Substitutions in a nanobody against a heme-binding protein

The target is a heme-binding protein from Pseudomonadota.

Target sequence: MKRFTLAVAFGLHLFCAPIASAAGVTQLQTLGADAAVRLTDAAKRFAEDRKLAVSIVVVDVSGHFLSGVRMDGAPFATFDVARGKAIASAATGGASGAELVKRYQANPIVFGQMSSLVYGGPVFPSQGSLGIYVGGRLVGAVGVSGGPSDVDEEIGRRGVVAIGATEAP

Starting nanobody, numbered sequentially along the chain: QVQLVESGGGLVQAGGSLRLSCAASGSVSSIDATGWYRQAPGKERELVAAIARRSPRTYYADSVKGRFTISRDNAKNTVYLQMNSLKPEDTAVYYCAALVMRDIESYWGQGTQVTVSS

This is the structural model for those sequences.
Amino acid sequence: MKRFTLAVAFGLHLFCAPIASAAGVTQLQTLGADAAVRLTDAAKRFAEDRKLAVSIVVVDVSGHFLSGVRMDGAPFATFDVARGKAIASAATGGASGAELVKRYQANPIVFGQMSSLVYGGPVFPSQGSLGIYVGGRLVGAVGVSGGPSDVDEEIGRRGVVAIGATEAP
Amino acid sequence: QVQLVESGGGLVQAGGSLRLSCAASGSVSSIDATGWYRQAPGKERELVAAIARRSPRTYYADSVKGRFTISRDNAKNTVYLQMNSLKPEDTAVYYCAALVMRDIESYWGQGTQVTVSS
């Protein structure tokens, strides 16, 4: 008679609840640098396939730089314009540059004169930028400049899709 | 929605001083910057000074640098314009304006008259 001893291994499932700090600290989800580089590279490859030379800039949820490239042959100003477009989408809760144009046209004076005080630099509400969402949360934005504005947006979209993110929640 | 109420306008002799206040109410935490505009008769409304809500960054028009100072008290949701060494050309209706970045929206007060006599 062989007695089999049934060893029941209980896996310990640790549920990591969010830790609320007594110092009033909150958690902020933002796009990581490796994902921002992958997004930039995929967008650049799509622009190359279209024989376009553009600038691509990825910012985090706070509007700060994560990754970017000015492709060979892109006009020098396109990097700053792409950055300003990305910041505009981040600053407005992930609205696309195309949507932001409509809002800007409705209320141009105060935004045009005071928006740079908020971020310490230009903010461009223009087509060619998208919010970046992961798990329904805004984690950053991408801006593109140097082609037709609808193509700039599509270049950014291809980068967003390439990392498994979305342009809307 | 944000509501803005200006106060502190009036008549003053050239070389005098006035302090304008802009009190905000409603969704005040959404305000990202506040500025003072002025409009003299027959002229376009012009930005005079502006301040960011969450940083020390300010703007002044060249015509008022060294004479006007913008400041804020975030606890009172109030922005101030200290106007010193006033000149007749400072005569205008002064308007407070607030920028809400999230929706690219702006809000305006009803204005306060400043008149500087010779």

All structures and binding effects here come from prediction and are presumably reasonable guesses, but none was measured.

With the starting nanobody as the template, the first mutant was D32L, in CDR1, where Asp32 packed against the target's Val118. The substitution was predicted to weaken binding greatly. No reliable pose emerged, so there were no new contacts to inspect. Leucine looks like a natural partner for valine, but the aspartate may have been needed to shape the loop or face solvent.

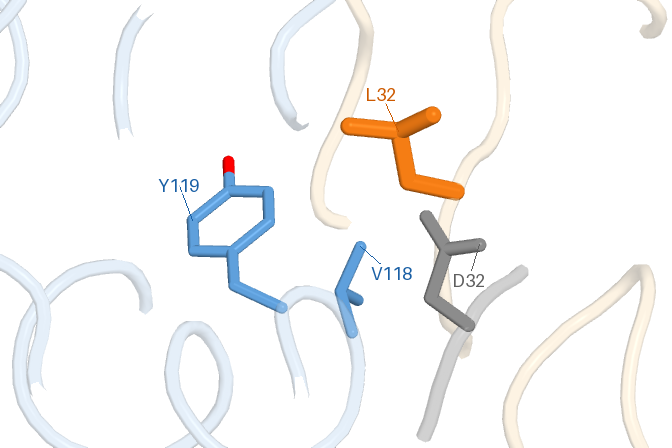
D32L near target Val118 and Tyr119, with the old side chain in gray, the new one in orange and target residues in blue. The close-ups each come from a single predicted structure, whose polar contacts are dashed; a bond that most other predictions lack is treated as absent in the text.

L99I altered CDR3, where Leu99 lay against target Val110, Phe111, Met114 and Ser115. Predicted affinity fell far below the template's, and the mutant could not be placed with confidence. Isoleucine is just as hydrophobic but branches closer to the backbone, which suggests that this helical patch demanded a particular shape.

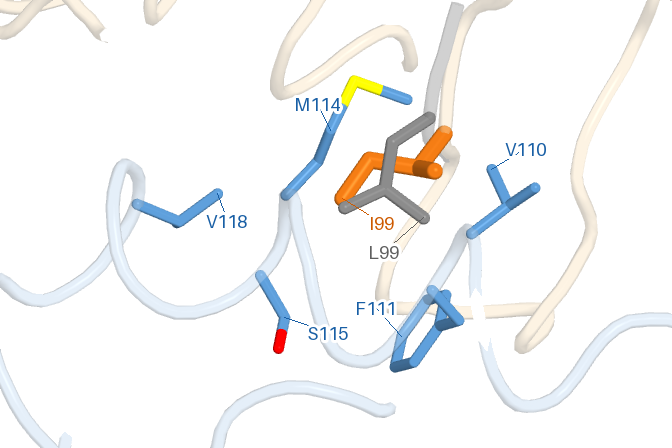
L99I with target Val110, Phe111, Met114, Ser115 and Val118.

S106G removed a CDR3 side chain that rested on target Val110. For this mutant, modelled association was strongly disfavored relative to the template, with no dependable binding mode. Glycine probably gave up that packing and loosened the loop as well.

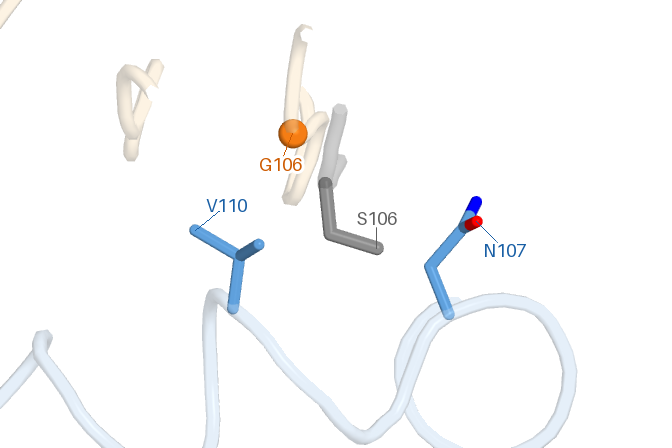
S106G beside target Asn107 and Val110.

T58D put a charge into CDR2, where Thr58 only grazed target Leu117. It was computed to destabilize the complex severely, leaving the pose uncertain. So faint a contact hardly explains this; aspartate may have been a poor fit for the nanobody's own local structure.

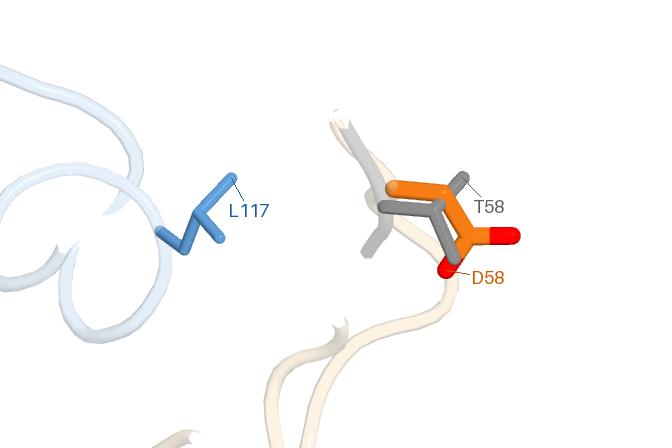
T58D shown with target Leu117.

S106I replaced the CDR3 serine touching target Val110 with a larger, nonpolar residue. It was predicted to strengthen binding. Ile106 kept Val110 and reached the target's Phe111 and Met114, while the nanobody's Met101 gained target Ala91. Nanobody Tyr37, Ala50 and Arg57 stopped packing on target Gln113, Met114 and Gly120, respectively, but better coverage of the hydrophobic patch apparently outweighed that. This mutant became the template.

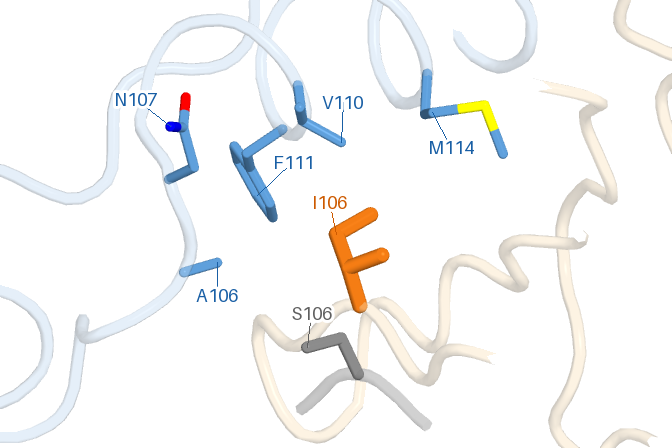
S106I among target Ala106, Asn107, Val110, Phe111 and Met114.

I104L changed the CDR3 residue that packed against target Leu100, Arg103, Tyr104 and Phe111. Computed affinity improved over the template. Leu104 gave up Arg103, kept the other partners and added target Thr92 and Pro125. Branching farther from the backbone probably let it reach more of this largely nonpolar pocket. The template now carried both S106I and I104L.

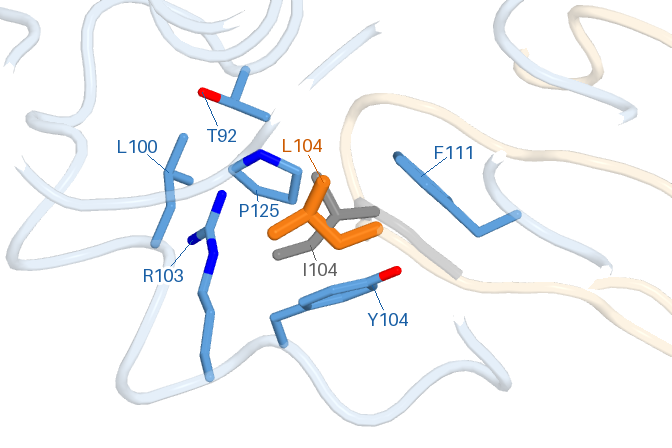
I104L with target Thr92, Leu100, Arg103, Tyr104, Phe111 and Pro125.

L99V shortened Leu99, which in this template contacted target Phe111, Met114 and Ser115. The mutant's association was predicted to be heavily disfavored, and its placement was unreliable. Valine shares isoleucine's early branch point, so both results at this position suggested a need for leucine's shape and reach.

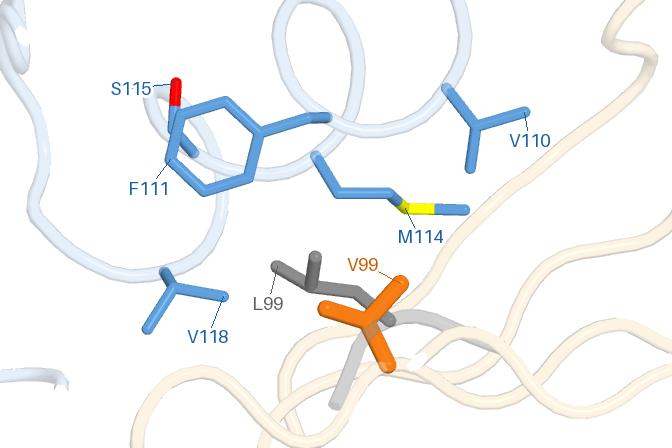
L99V facing target Val110, Phe111, Met114, Ser115 and Val118.

A33K lengthened a CDR1 residue that just brushed target Met114 and Val118. The modelled complex was greatly destabilized, with no trustworthy pose. A long, charged side chain would probably be both crowded and poorly solvated against those nonpolar residues.

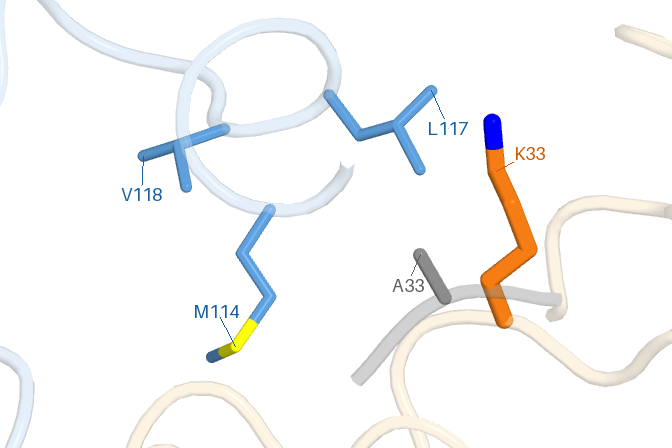
A33K near target Met114, Leu117 and Val118.

Y59F removed the hydroxyl from Tyr59 in CDR2, which by now made only marginal contact with target Leu117. It left predicted binding essentially unchanged. Phe59 touched Leu117 just as lightly, so the hydroxyl seemed to contribute little. The template kept its tyrosine.

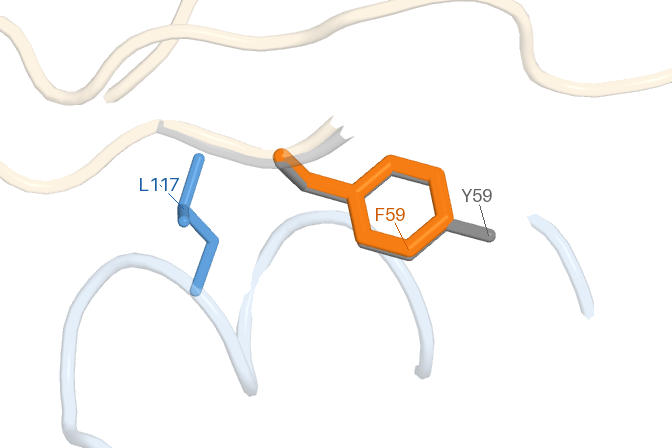
Y59F alongside target Leu117.

A33P was another substitution of the CDR1 alanine at the edge of target Met114 and Val118. Expected affinity dropped sharply from the template's, and no convincing arrangement was found. Proline restricts the backbone and lacks an amide hydrogen, so it may have distorted CDR1. Together with the lysine result, this pointed to a site suited to a small residue with an ordinary backbone.

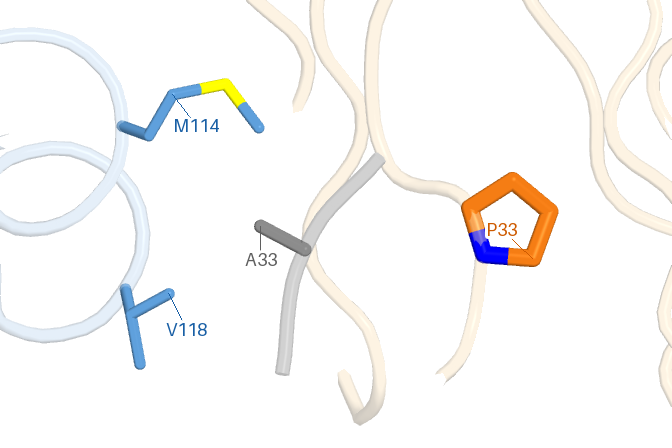
A33P laid onto the earlier design's pose, with target Met114 and Val118.

I106S restored the original serine in place of Ile106, which in this template packed on target Val110 and Met114. Computed association was strongly disfavored relative to the template, and the pose became uncertain. Leu104 was still present, so its benefit appeared to depend on the hydrophobic support of Ile106.

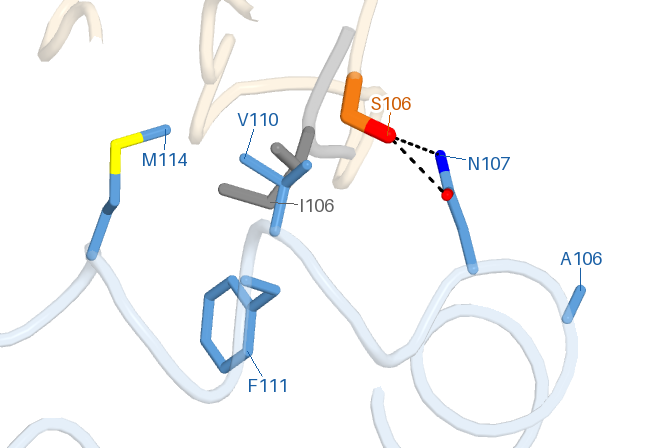
I106S with target Ala106, Asn107, Val110, Phe111 and Met114.

G35F added an aromatic ring at the end of CDR1, where Gly35 was barely in contact with target Met114. The substitution was predicted to destabilize the complex badly, and it yielded no credible pose. The lack of a side chain may have been what left room for the target's helix.

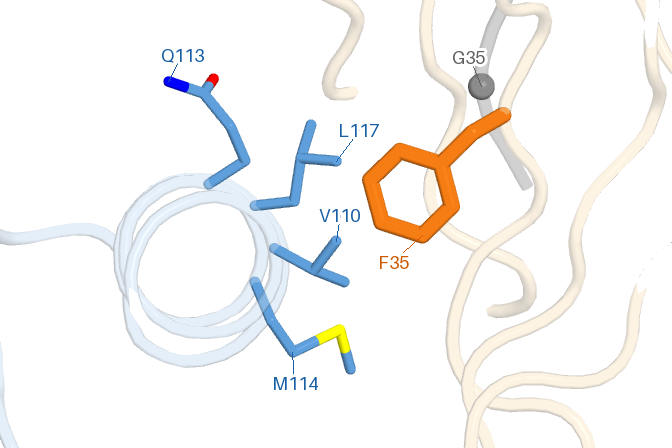
G35F near target Val110, Gln113, Met114 and Leu117.

T58I exchanged the CDR2 threonine skimming target Leu117 for a nonpolar residue. Modelled binding stayed about the same. Ile58 also only skimmed Leu117, and the nanobody's Ile106 lost its contact with target Met114. Threonine and isoleucine both branch at the beta carbon, unlike aspartate, so shape may have mattered more here than the hydroxyl. The substitution was not carried forward.

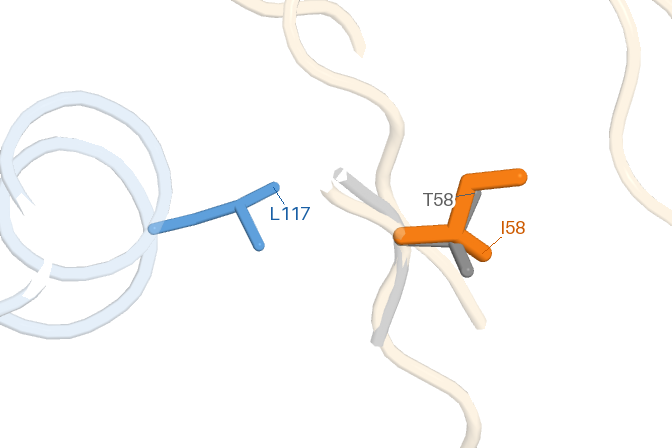
T58I shown with target Leu117.

I106R placed a positive charge where Ile106 met target Val110 and Met114. Predicted affinity was greatly diminished versus the template, with no well-defined pose. As glycine and serine had also fared worse than isoleucine, this site seemed to need nonpolar bulk, which a long, charged side chain would supply poorly.

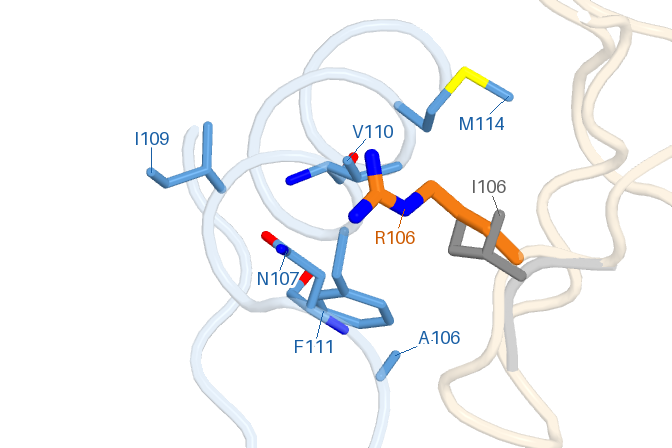
I106R laid onto the earlier design's pose, with target Ala106, Asn107, Ile109, Val110, Phe111 and Met114.

L104F enlarged the residue nestled among target Thr92, Leu100, Tyr104, Phe111 and Pro125. For this mutant, predicted association was disfavored relative to the template. Phe104 kept all those partners and added target Ala88, so lost contacts were not the explanation. The rigid ring may have fitted the pocket less comfortably than leucine, which stayed in the template.

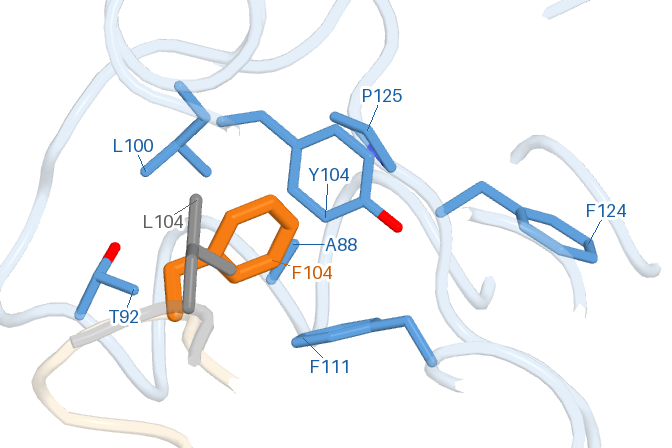
L104F among target Ala88, Thr92, Leu100, Tyr104, Phe111, Phe124 and Pro125.

T58A trimmed Thr58, with its slight contact to target Leu117. It was computed to destabilize the complex substantially. Ala58 still grazed Leu117, the nanobody's Arg57 gained a hydrogen bond to that residue's backbone, and Ile106 lost target Met114. These changes do not explain the drop, since T58I shed the same contact without penalty. All the results at this position would fit a beta-branched residue steadying the strand beside CDR2.

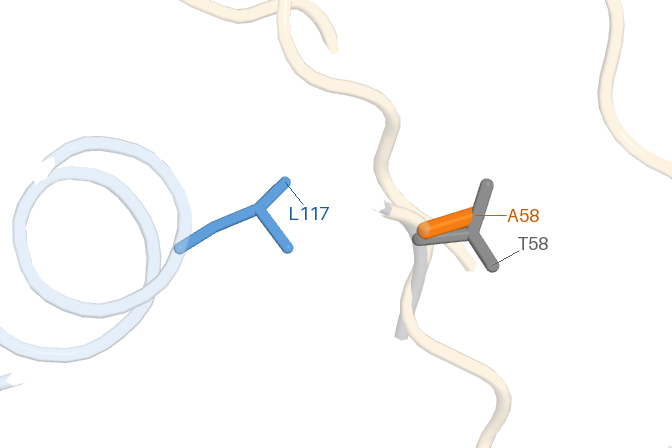
T58A shown with target Leu117.

A97Y introduced a large ring at the base of CDR3, where Ala97 lightly touched target Met114. It was predicted to weaken binding greatly, and the mutant had no reliable placement. As with G35F, there was probably too little room for an aromatic side chain near that methionine.

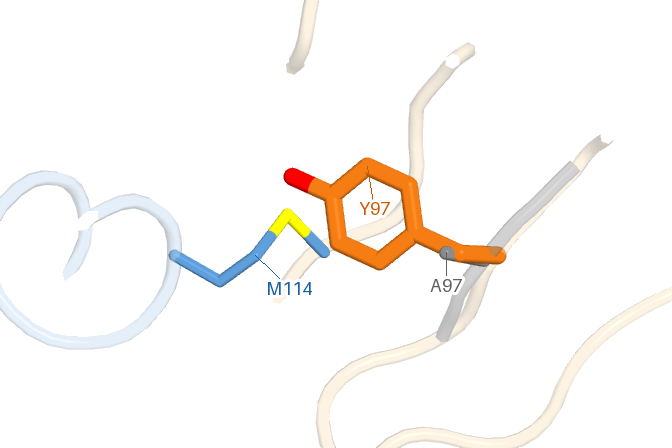
A97Y laid onto the earlier design's pose, with target Met114.

The best design overall was the starting nanobody with I104L and S106I. It was predicted to bind better than the start, with a confidently modelled interface.

Final sequence: QVQLVESGGGLVQAGGSLRLSCAASGSVSSIDATGWYRQAPGKERELVAAIARRSPRTYYADSVKGRFTISRDNAKNTVYLQMNSLKPEDTAVYYCAALVMRDLEIYWGQGTQVTVSS

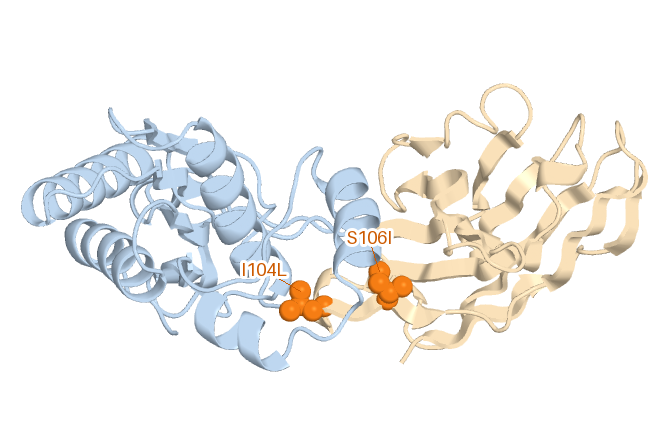
The whole final complex, with the target in pale blue, the nanobody in pale orange and the side chains that differ from the start as orange spheres.

For this target, the predictions favor well-fitted aliphatic side chains in CDR3. The nanobody's Leu99 covers target Phe111, Met114 and Ser115, Ile106 covers Val110 and Met114, and Leu104 occupies the pocket formed by Thr92, Leu100, Tyr104, Phe111 and Pro125. Shape seems to count as much as hydrophobicity, since leucine was preferred to isoleucine at both 99 and 104.

Several supporting contacts were never tested by substitution. Nanobody Met101 packs on target Ala91, Phe111 and Tyr119, while framework Tyr37 and Trp108 meet Val110 and Leu47 meets Gln113. Hydrogen bonds run from nanobody Tyr37 to target Gln113, from Arg57 to the backbone of Val118, and from the backbone of Arg102 to Arg103.

Around that core, the predictions favor keeping Asp32 against target Val118, small residues at nanobody positions 33, 35 and 97, threonine or isoleucine at 58, and tyrosine or phenylalanine at 59. They argue against charges or aromatic bulk crowded toward target Met114, proline at 33, valine at 99, phenylalanine at 104, and glycine or serine at 106.